Variations on a minibinder for Helcococcus RecX

The starting design was a 75-residue minibinder modelled against the regulatory protein RecX from Helcococcus. It lay across a mostly helical surface, making contact through its second helix with support from its first helix, a strand and nearby loops. None of these binders was made or tested, and all structures and effects on binding are predictions.

Target sequence: MQITKISYDEQRSLFNIQLDTDEKFNISYEIYEKFALKTDQILDVELYNILEKENDYQNAKKVAENYLNYKSRTTHELINKLKSVTKNEKSINKVIEYYKRLDILNDKRYAEEFIKVYLTMKNESMTKTKYKLMQKGISAKMIDSILEGYDREIEYENIKIIFEKKYKNKDLSDFKEKQKAFRYLSSRGFQYDAIKRILG

Starting binder: GENELTLRVRFASEAAARAFRRSEAGKVQTIRLHQAGRKVAASLAGAASVEMRSRARYEGDELIIVAEPAKPGDD

Predicted complex (target, then binder):
Amino acid sequence: MQITKISYDEQRSLFNIQLDTDEKFNISYEIYEKFALKTDQILDVELYNILEKENDYQNAKKVAENYLNYKSRTTHELINKLKSVTKNEKSINKVIEYYKRLDILNDKRYAEEFIKVYLTMKNESMTKTKYKLMQKGISAKMIDSILEGYDREIEYENIKIIFEKKYKNKDLSDFKEKQKAFRYLSSRGFQYDAIKRILG
Amino acid sequence: GENELTLRVRFASEAAARAFRRSEAGKVQTIRLHQAGRKVAASLAGAASVEMRSRARYEGDELIIVAEPAKPGDD
Repeated sequence: MQITKISYDEQRSLFNIQLDTDEKFNISYEIYEKFALKTDQILDVELYNILEKENDYQNAKKVAENYLNYKSRTTHELINKLKSVTKNEKSINKVIEYYKRLDILNDKRYAEEFIKVYLTMKNESMTKTKYKLMQKGISAKMIDSILEGYDREIEYENIKIIFEKKYKNKDLSDFKEKQKAFRYLSSRGFQYDAIKRILG
Repeated sequence: GENELTLRVRFASEAAARAFRRSEAGKVQTIRLHQAGRKVAASLAGAASVEMRSRARYEGDELIIVAEPAKPGDD
């Protein structure tokens, strides 16, 4: 296997290495310099494997960069995205550790912000909030630890707000209307005892 | 209403912007700016219930990041 072309991608600060097999590798400056890569160089199997692994990592890292730029993400979400573009677990782990080290990926921060939004701005139940975060790969233990910082009164206030939006001007002395309200609020994840405390 | 936020980061020169774009530190800070922009846009909407997305481009000596409400089907 022989290098047929070396070019530099200024925007990504990466070297593009083309082989006589038509393979193309994205290589960091550090790898380019360390192995003194040159046009017409013959690659042994060891060096080929080094370049292939570096290319896989750099491509995964670019996918992660775009994914993280678009929206806030959890570690689980990024791992799943990276699994769609590579089978190399080592490349995935390197990308995850890179962004964790730089505090770009931080599941605790994500969960804290998510819980704050869901409970104080969307007026959702703690149960629904926890379910949604678990779907994003946040552990129940981490979620429960964060929720301990919230007063139970916020759940009661959220029931009131959601109820008033849905059942404005409804007469709760009607047993059937009260029963419908219980079912609706329960479907939103509020606990029976909390609903009963607010609706009687 | 449309709750869009545009962030403009002006560099000392076009050359400074290009150097920032290609540096490792610049790539990390670009991600941080996307995150900050989405957070600020959500706060300005008055209900952080609005999921935000962002896009970025470089124009001369500026980095421009637009944070806007997510559309149905957005990843």

On the binder's second helix, E24 paired with target K61, V28 and I31 covered a hydrophobic patch around target I104, and H34 and R38 hydrogen bonded to the target backbone around N69. Binder R22 reached target E10 from the first helix, while the second strand and the tail gathered around target Y70. Each mutant was compared with the parent sequence, meaning the best design up to that point.

K27L + E51I ranked far worse than the start. Binder K27 had hydrogen bonded to the backbone of target R12, and E51, in a loop, had formed a salt bridge with target K71. Hydrocarbon side chains can do neither job, which may be why the mutant could not be placed reliably on the target.

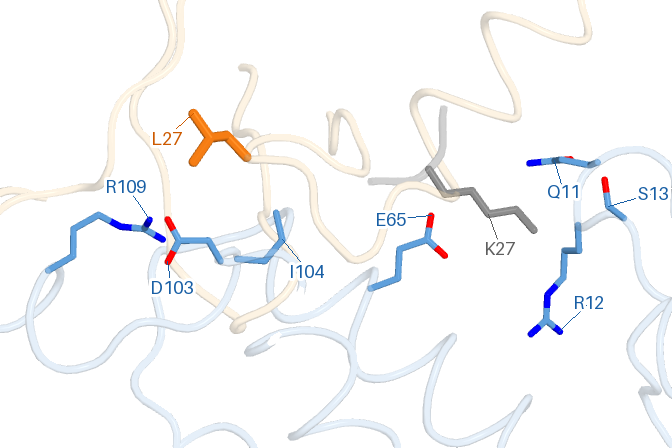
K27L overlaid on the parent's pose near target Q11, R12 and E65, with the old side chain gray, the new one orange and target residues blue. The close-ups each come from a single predicted structure, whose polar contacts are dashed; the discussion ignores those that don't recur across predictions.

K39R + D75F was predicted to be very harmful. On the second helix, K39 had paired with target E113, whereas the arginine sat near the like charge of target K116. At the tail, F75 left target R73 for Y110, E113, F114 and V117. The binder shifted, and its R22 lost the salt bridge to target E10, so the new aromatic packing seems to have come at a cost elsewhere.

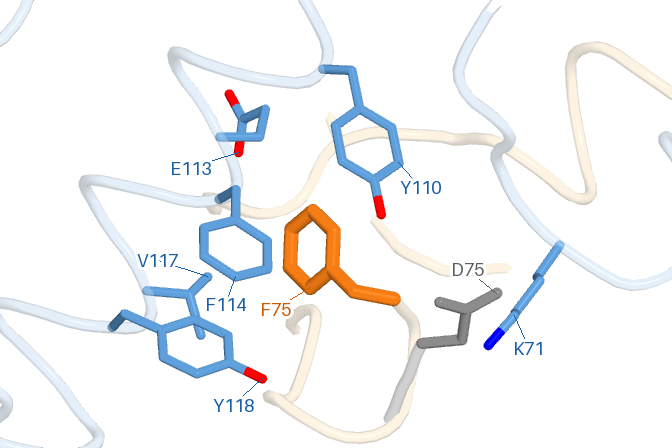
D75F near target Y110, E113, F114 and V117, with the old binder overlaid on the new pose.

R22K + R32P also ranked far worse, and no dependable binding arrangement emerged. Binder R22 had lain against target E10 and Q11, and R32 had bonded to the backbone of target L102. Lysine keeps arginine's charge but has less reach, while proline tends to break a helix. Either change could have been responsible.

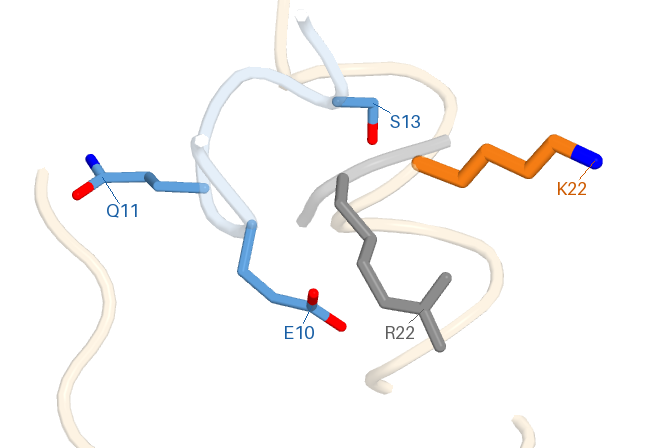
R22K overlaid on the parent's pose beside target E10, Q11 and S13.

With S54L + D74P, the design fell far down the ranking. Binder S54 had tied the second strand to the backbone of target N69 and Y70, and D74 in the tail had hydrogen bonded to that same tyrosine. Both replacements removed polar side chains, plausibly loosening this region, though the model was too uncertain to show new contacts.

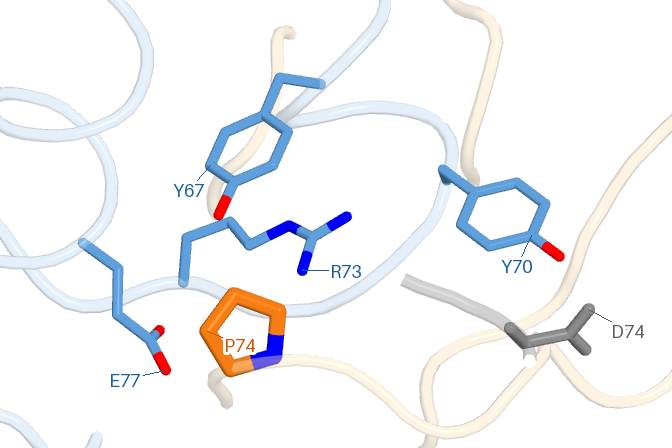
D74P overlaid on the parent's pose near target Y67, Y70 and R73.

The predicted effect of R38K + D74N was severely harmful, and the binder's position became unclear. Its R38 had bonded to the backbone of target L68 and N69. Arginine's broad guanidinium group can span neighbouring carbonyls in a way that lysine may not match, but the loss of charge at binder position 74, beside target Y70, could also have mattered.

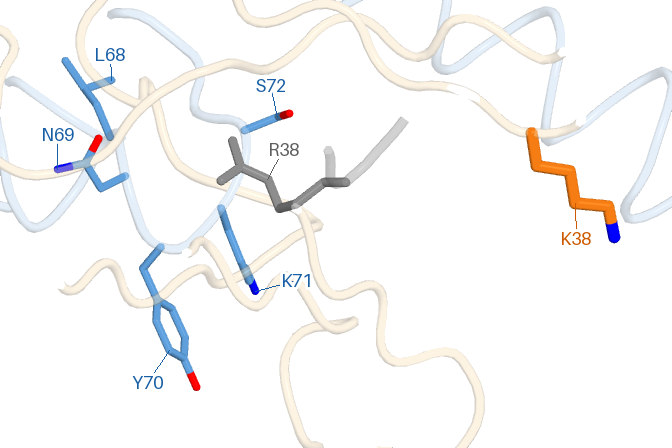
R38K overlaid on the parent's pose alongside target L68 through S72.

K27E + Q29P ranked far below the parent sequence and yielded no trustworthy complex. Glutamate cannot donate the hydrogen bond that binder K27 had given to the backbone of target R12. Binder Q29 had made no consistent contact, so any harm from the proline probably came through distortion of the second helix.

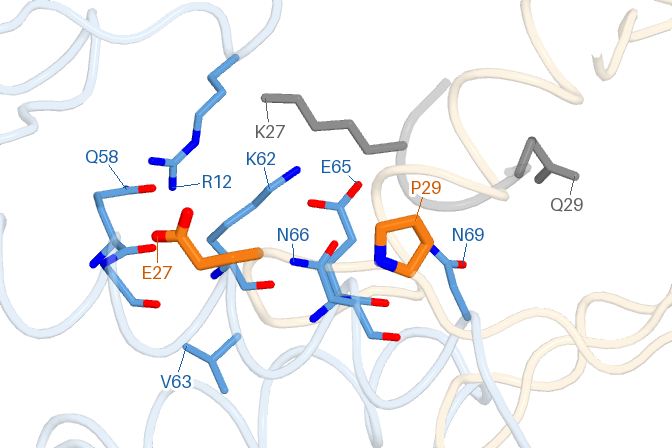
K27E + Q29P overlaid on the parent's pose, with target R12, K62, E65 and N69.

E24N + D75Q was predicted to do great harm. Binder E24 had made a salt bridge to target K61 and a hydrogen bond to target Y98, a role for which the shorter, neutral asparagine seems poorly suited. D75Q also removed a negative charge, where the binder's tail had met target R73. Where the mutant would sit was left unresolved.

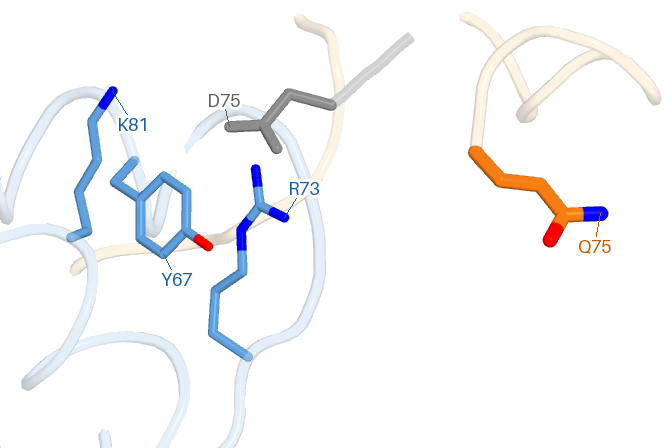
D75Q overlaid on the parent's pose near target Y67, R73 and K81.

E24N + R32L likewise ranked far worse, again without a reliable placement. Besides giving up the charge facing target K61, it removed the arginine that had bonded to the backbone of target L102. The recurrence cast suspicion on E24N, although that change was never made alone.

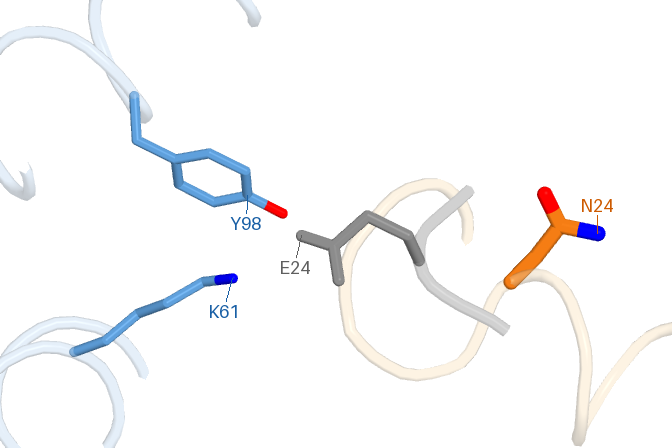
E24N beside target K61 and Y98.

V28L + I31Y came out far worse in the ranking. Binder V28 had rested on target L102 and I104, and I31 on target E65, Y99 and I104. Enlarging both residues on one face of the helix may have crowded the patch, but the predicted complex was too doubtful to confirm it.

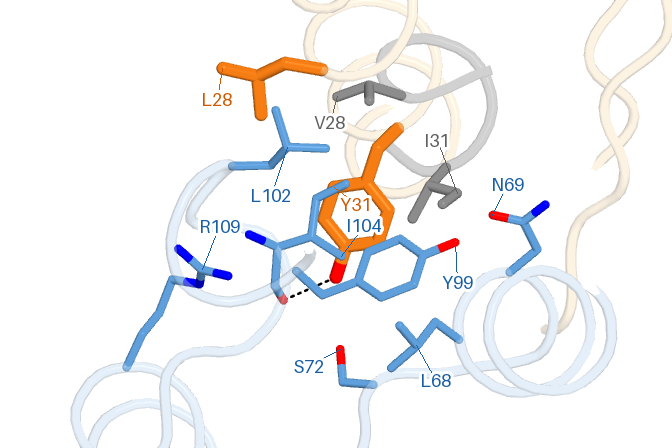
V28L + I31Y among target L68, Y99, L102 and I104.

I31Y + R32M ranked better, and both changes entered the parent sequence. The tyrosine lay against target L68 and I104, so a ring could fit here, at least with valine kept at binder position 28. M32 had no lasting contact, and the binder lost the E24 salt bridge and the hold of K27 on target R12. Farther along, binder S49 and E51 gained hydrogen bonds to target E113 and Y118 respectively, and binder R55 settled against target Y70. Those distant gains may have outweighed the losses, since the changed residues' own contacts offered little explanation.

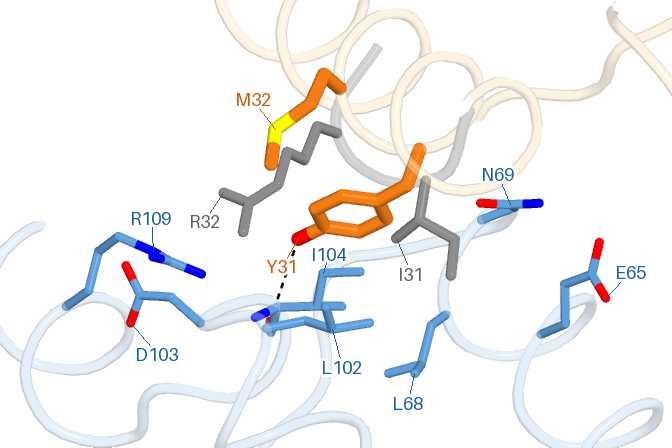
I31Y + R32M near target E65, L68, L102 and I104.

On that background, V50S + R53K was predicted to be helpful and was carried forward. In the binder's loop, serine kept valine's contact with target Y110 but not with F114. On the strand, lysine still leaned on target Y70 without arginine's hydrogen bond. Binder R38 picked up a bond to the backbone of target L68, while binder D74 lost its bond to target Y70. With so much given up, the contacts did not readily account for the improvement.

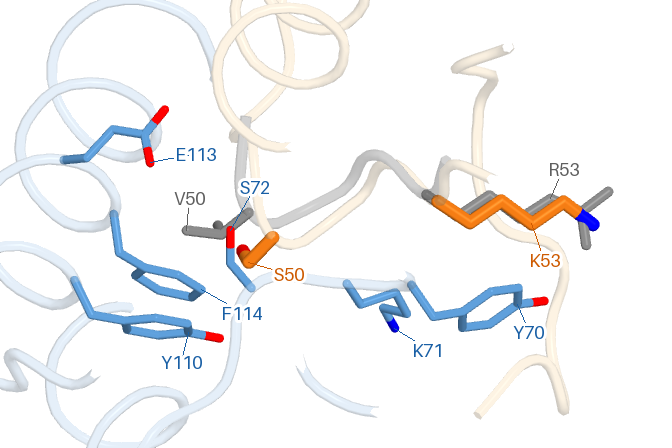
V50S + R53K with target Y70, Y110 and F114.

H34K + Q35N ranked far worse than this new parent sequence. Binder K34 still touched target N69 but lacked histidine's hydrogen bond to its backbone. Next along the helix, position 35 merely went from grazing target R109 to grazing target S72. Binder R22, R38 and R55 also lost contacts, suggesting a disturbance that spread along the interface.

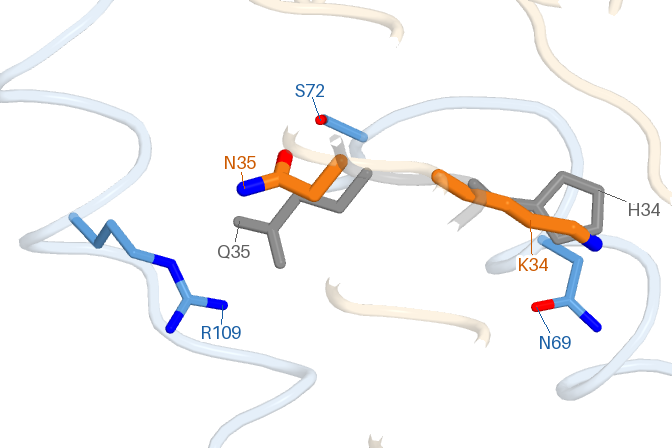
H34K + Q35N near target N69, S72 and R109.

For H34K + S49A, the prediction was again very harmful. This time the lysine did hydrogen bond to target N69, though the bond to its backbone was still missing. Alanine in the binder's loop only brushed target E113, to which serine had bonded through both backbone and side chain. The same losses at binder R22, R38 and R55 recurred, hinting that they followed from H34K.

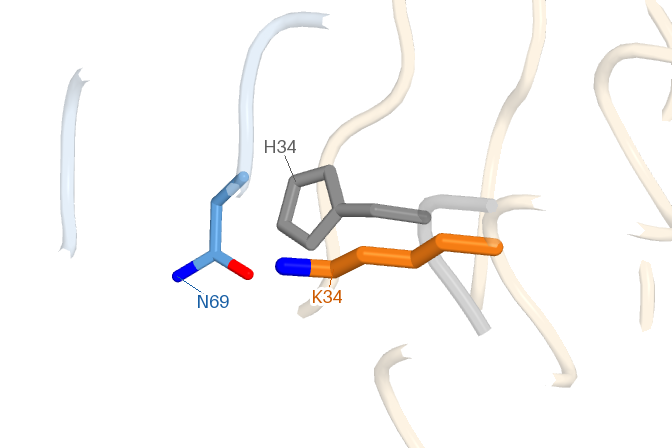
H34K beside target N69.

Y31I + A47L ranked better and became the parent sequence. Back at binder position 31, isoleucine touched target E65 and Y99 as well as L68 and I104. Along the helix, M32 now met target I104, and K27 and Q35 bonded to the target backbone at R12 and I104 respectively. In the loop, L47 only skimmed target V117 and K122, as alanine had. The compact isoleucine may have seated the helix more snugly, though its effect was not separated from the leucine's.

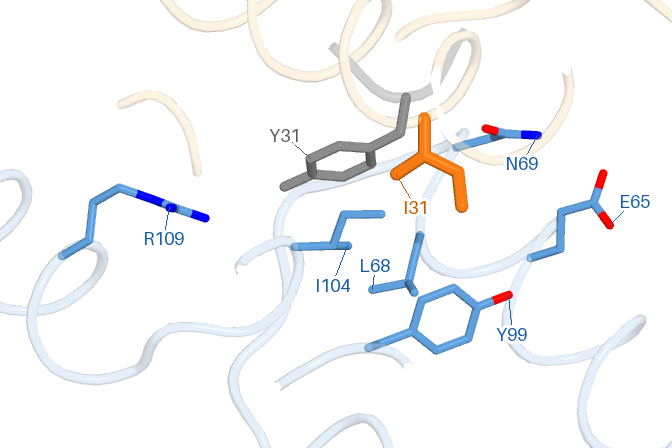
Y31I among target E65, L68, Y99 and I104.

K27R + K71D was predicted to be harmless, ranking about level with the parent sequence, and was not kept. Binder R27 exchanged lysine's bonds to the backbone of target Q11 and R12 for a salt bridge with target E65, apparently an even trade. The binder's own position 71, in a loop, made no persistent contact with either charge.

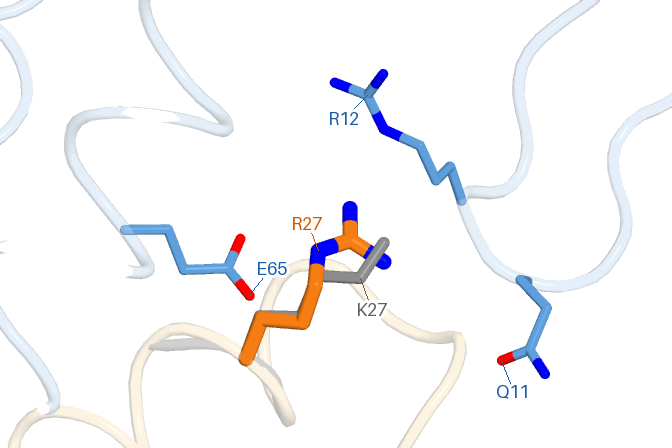
K27R near target Q11, R12 and E65.

E24Q + R38P ranked far worse, leaving no credible model of the complex. Glutamine removed the charge that had paired with target K61. Proline removed the side chain that had held the backbone of target L68 and N69, and probably strained the binder's second helix as well.

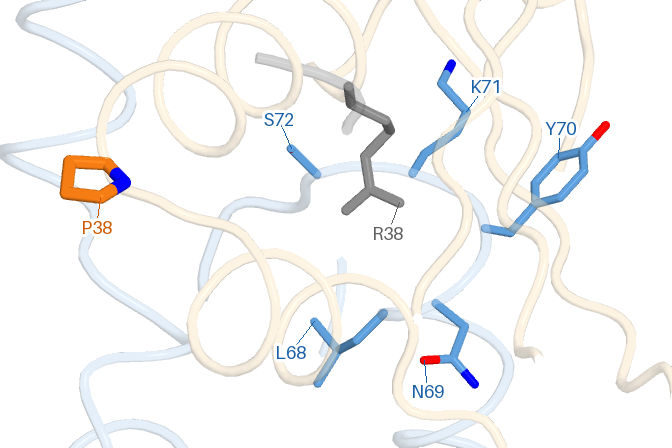
R38P overlaid on the parent's pose beside target L68, N69, Y70 and K71.

H34K + S50L was predicted to be harmful. Leucine in the binder's loop reached target F114 as well as Y110, a reasonable match for those aromatic rings. However, binder K34 again bonded to target N69 without engaging its backbone, and binder R38 and S54 lost bonds to the target backbone at L68 and N69 respectively. The extra packing apparently could not compensate.

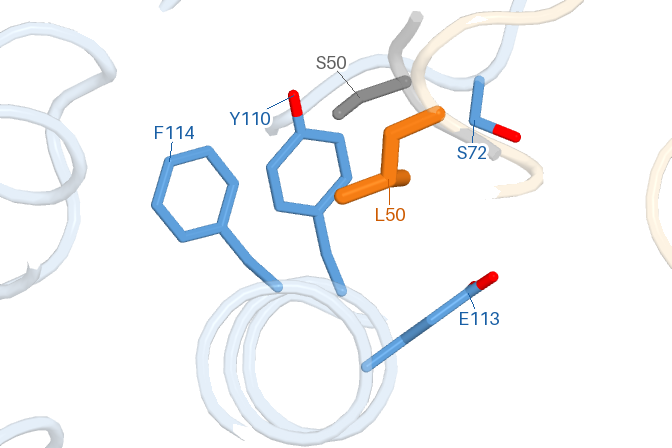
S50L near target Y110, E113 and F114.

The best design overall was the one produced by Y31I + A47L. It differed from the start by R32M + A47L + V50S + R53K, with position 31 back at isoleucine. It ranked far better than the start, and its interface was predicted with confidence.

Final binder: GENELTLRVRFASEAAARAFRRSEAGKVQTIMLHQAGRKVAASLAGLASSEMKSRARYEGDELIIVAEPAKPGDD

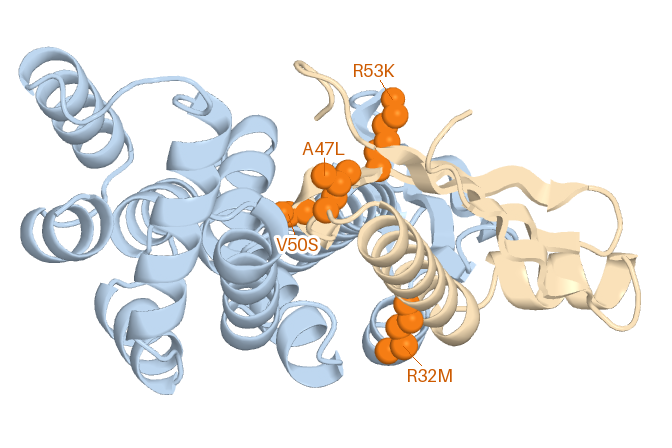
The final complex, with the target pale blue, the binder pale orange and side chains that differ from the start as orange spheres.

Because the changes came in pairs, lessons about single positions remain inferences. The predictions favored a binder that hydrogen bonds to the target backbone from L68 to Y70, using histidine at 34, arginine at 38 and serine at 54. They also favored compact hydrophobic residues at binder positions 28 and 31, with methionine at 32, over the target patch formed by L68, Y99, L102 and I104. Tyrosine at 31 depended on the accompanying changes.

Around that core, the favored binder had R22 facing target E10, E24 facing target K61, and lysine or arginine at 27. It offered serine at 49 to target E113, laid K53 and R55 against target Y70, and kept an acidic tail near target R73. The predictions argued against proline in the second helix, lysine at 34, neutralizing E24 and enlarging 28 and 31 together. Extra hydrophobic packing near target F114 was not favored when it came with the loss of established polar contacts.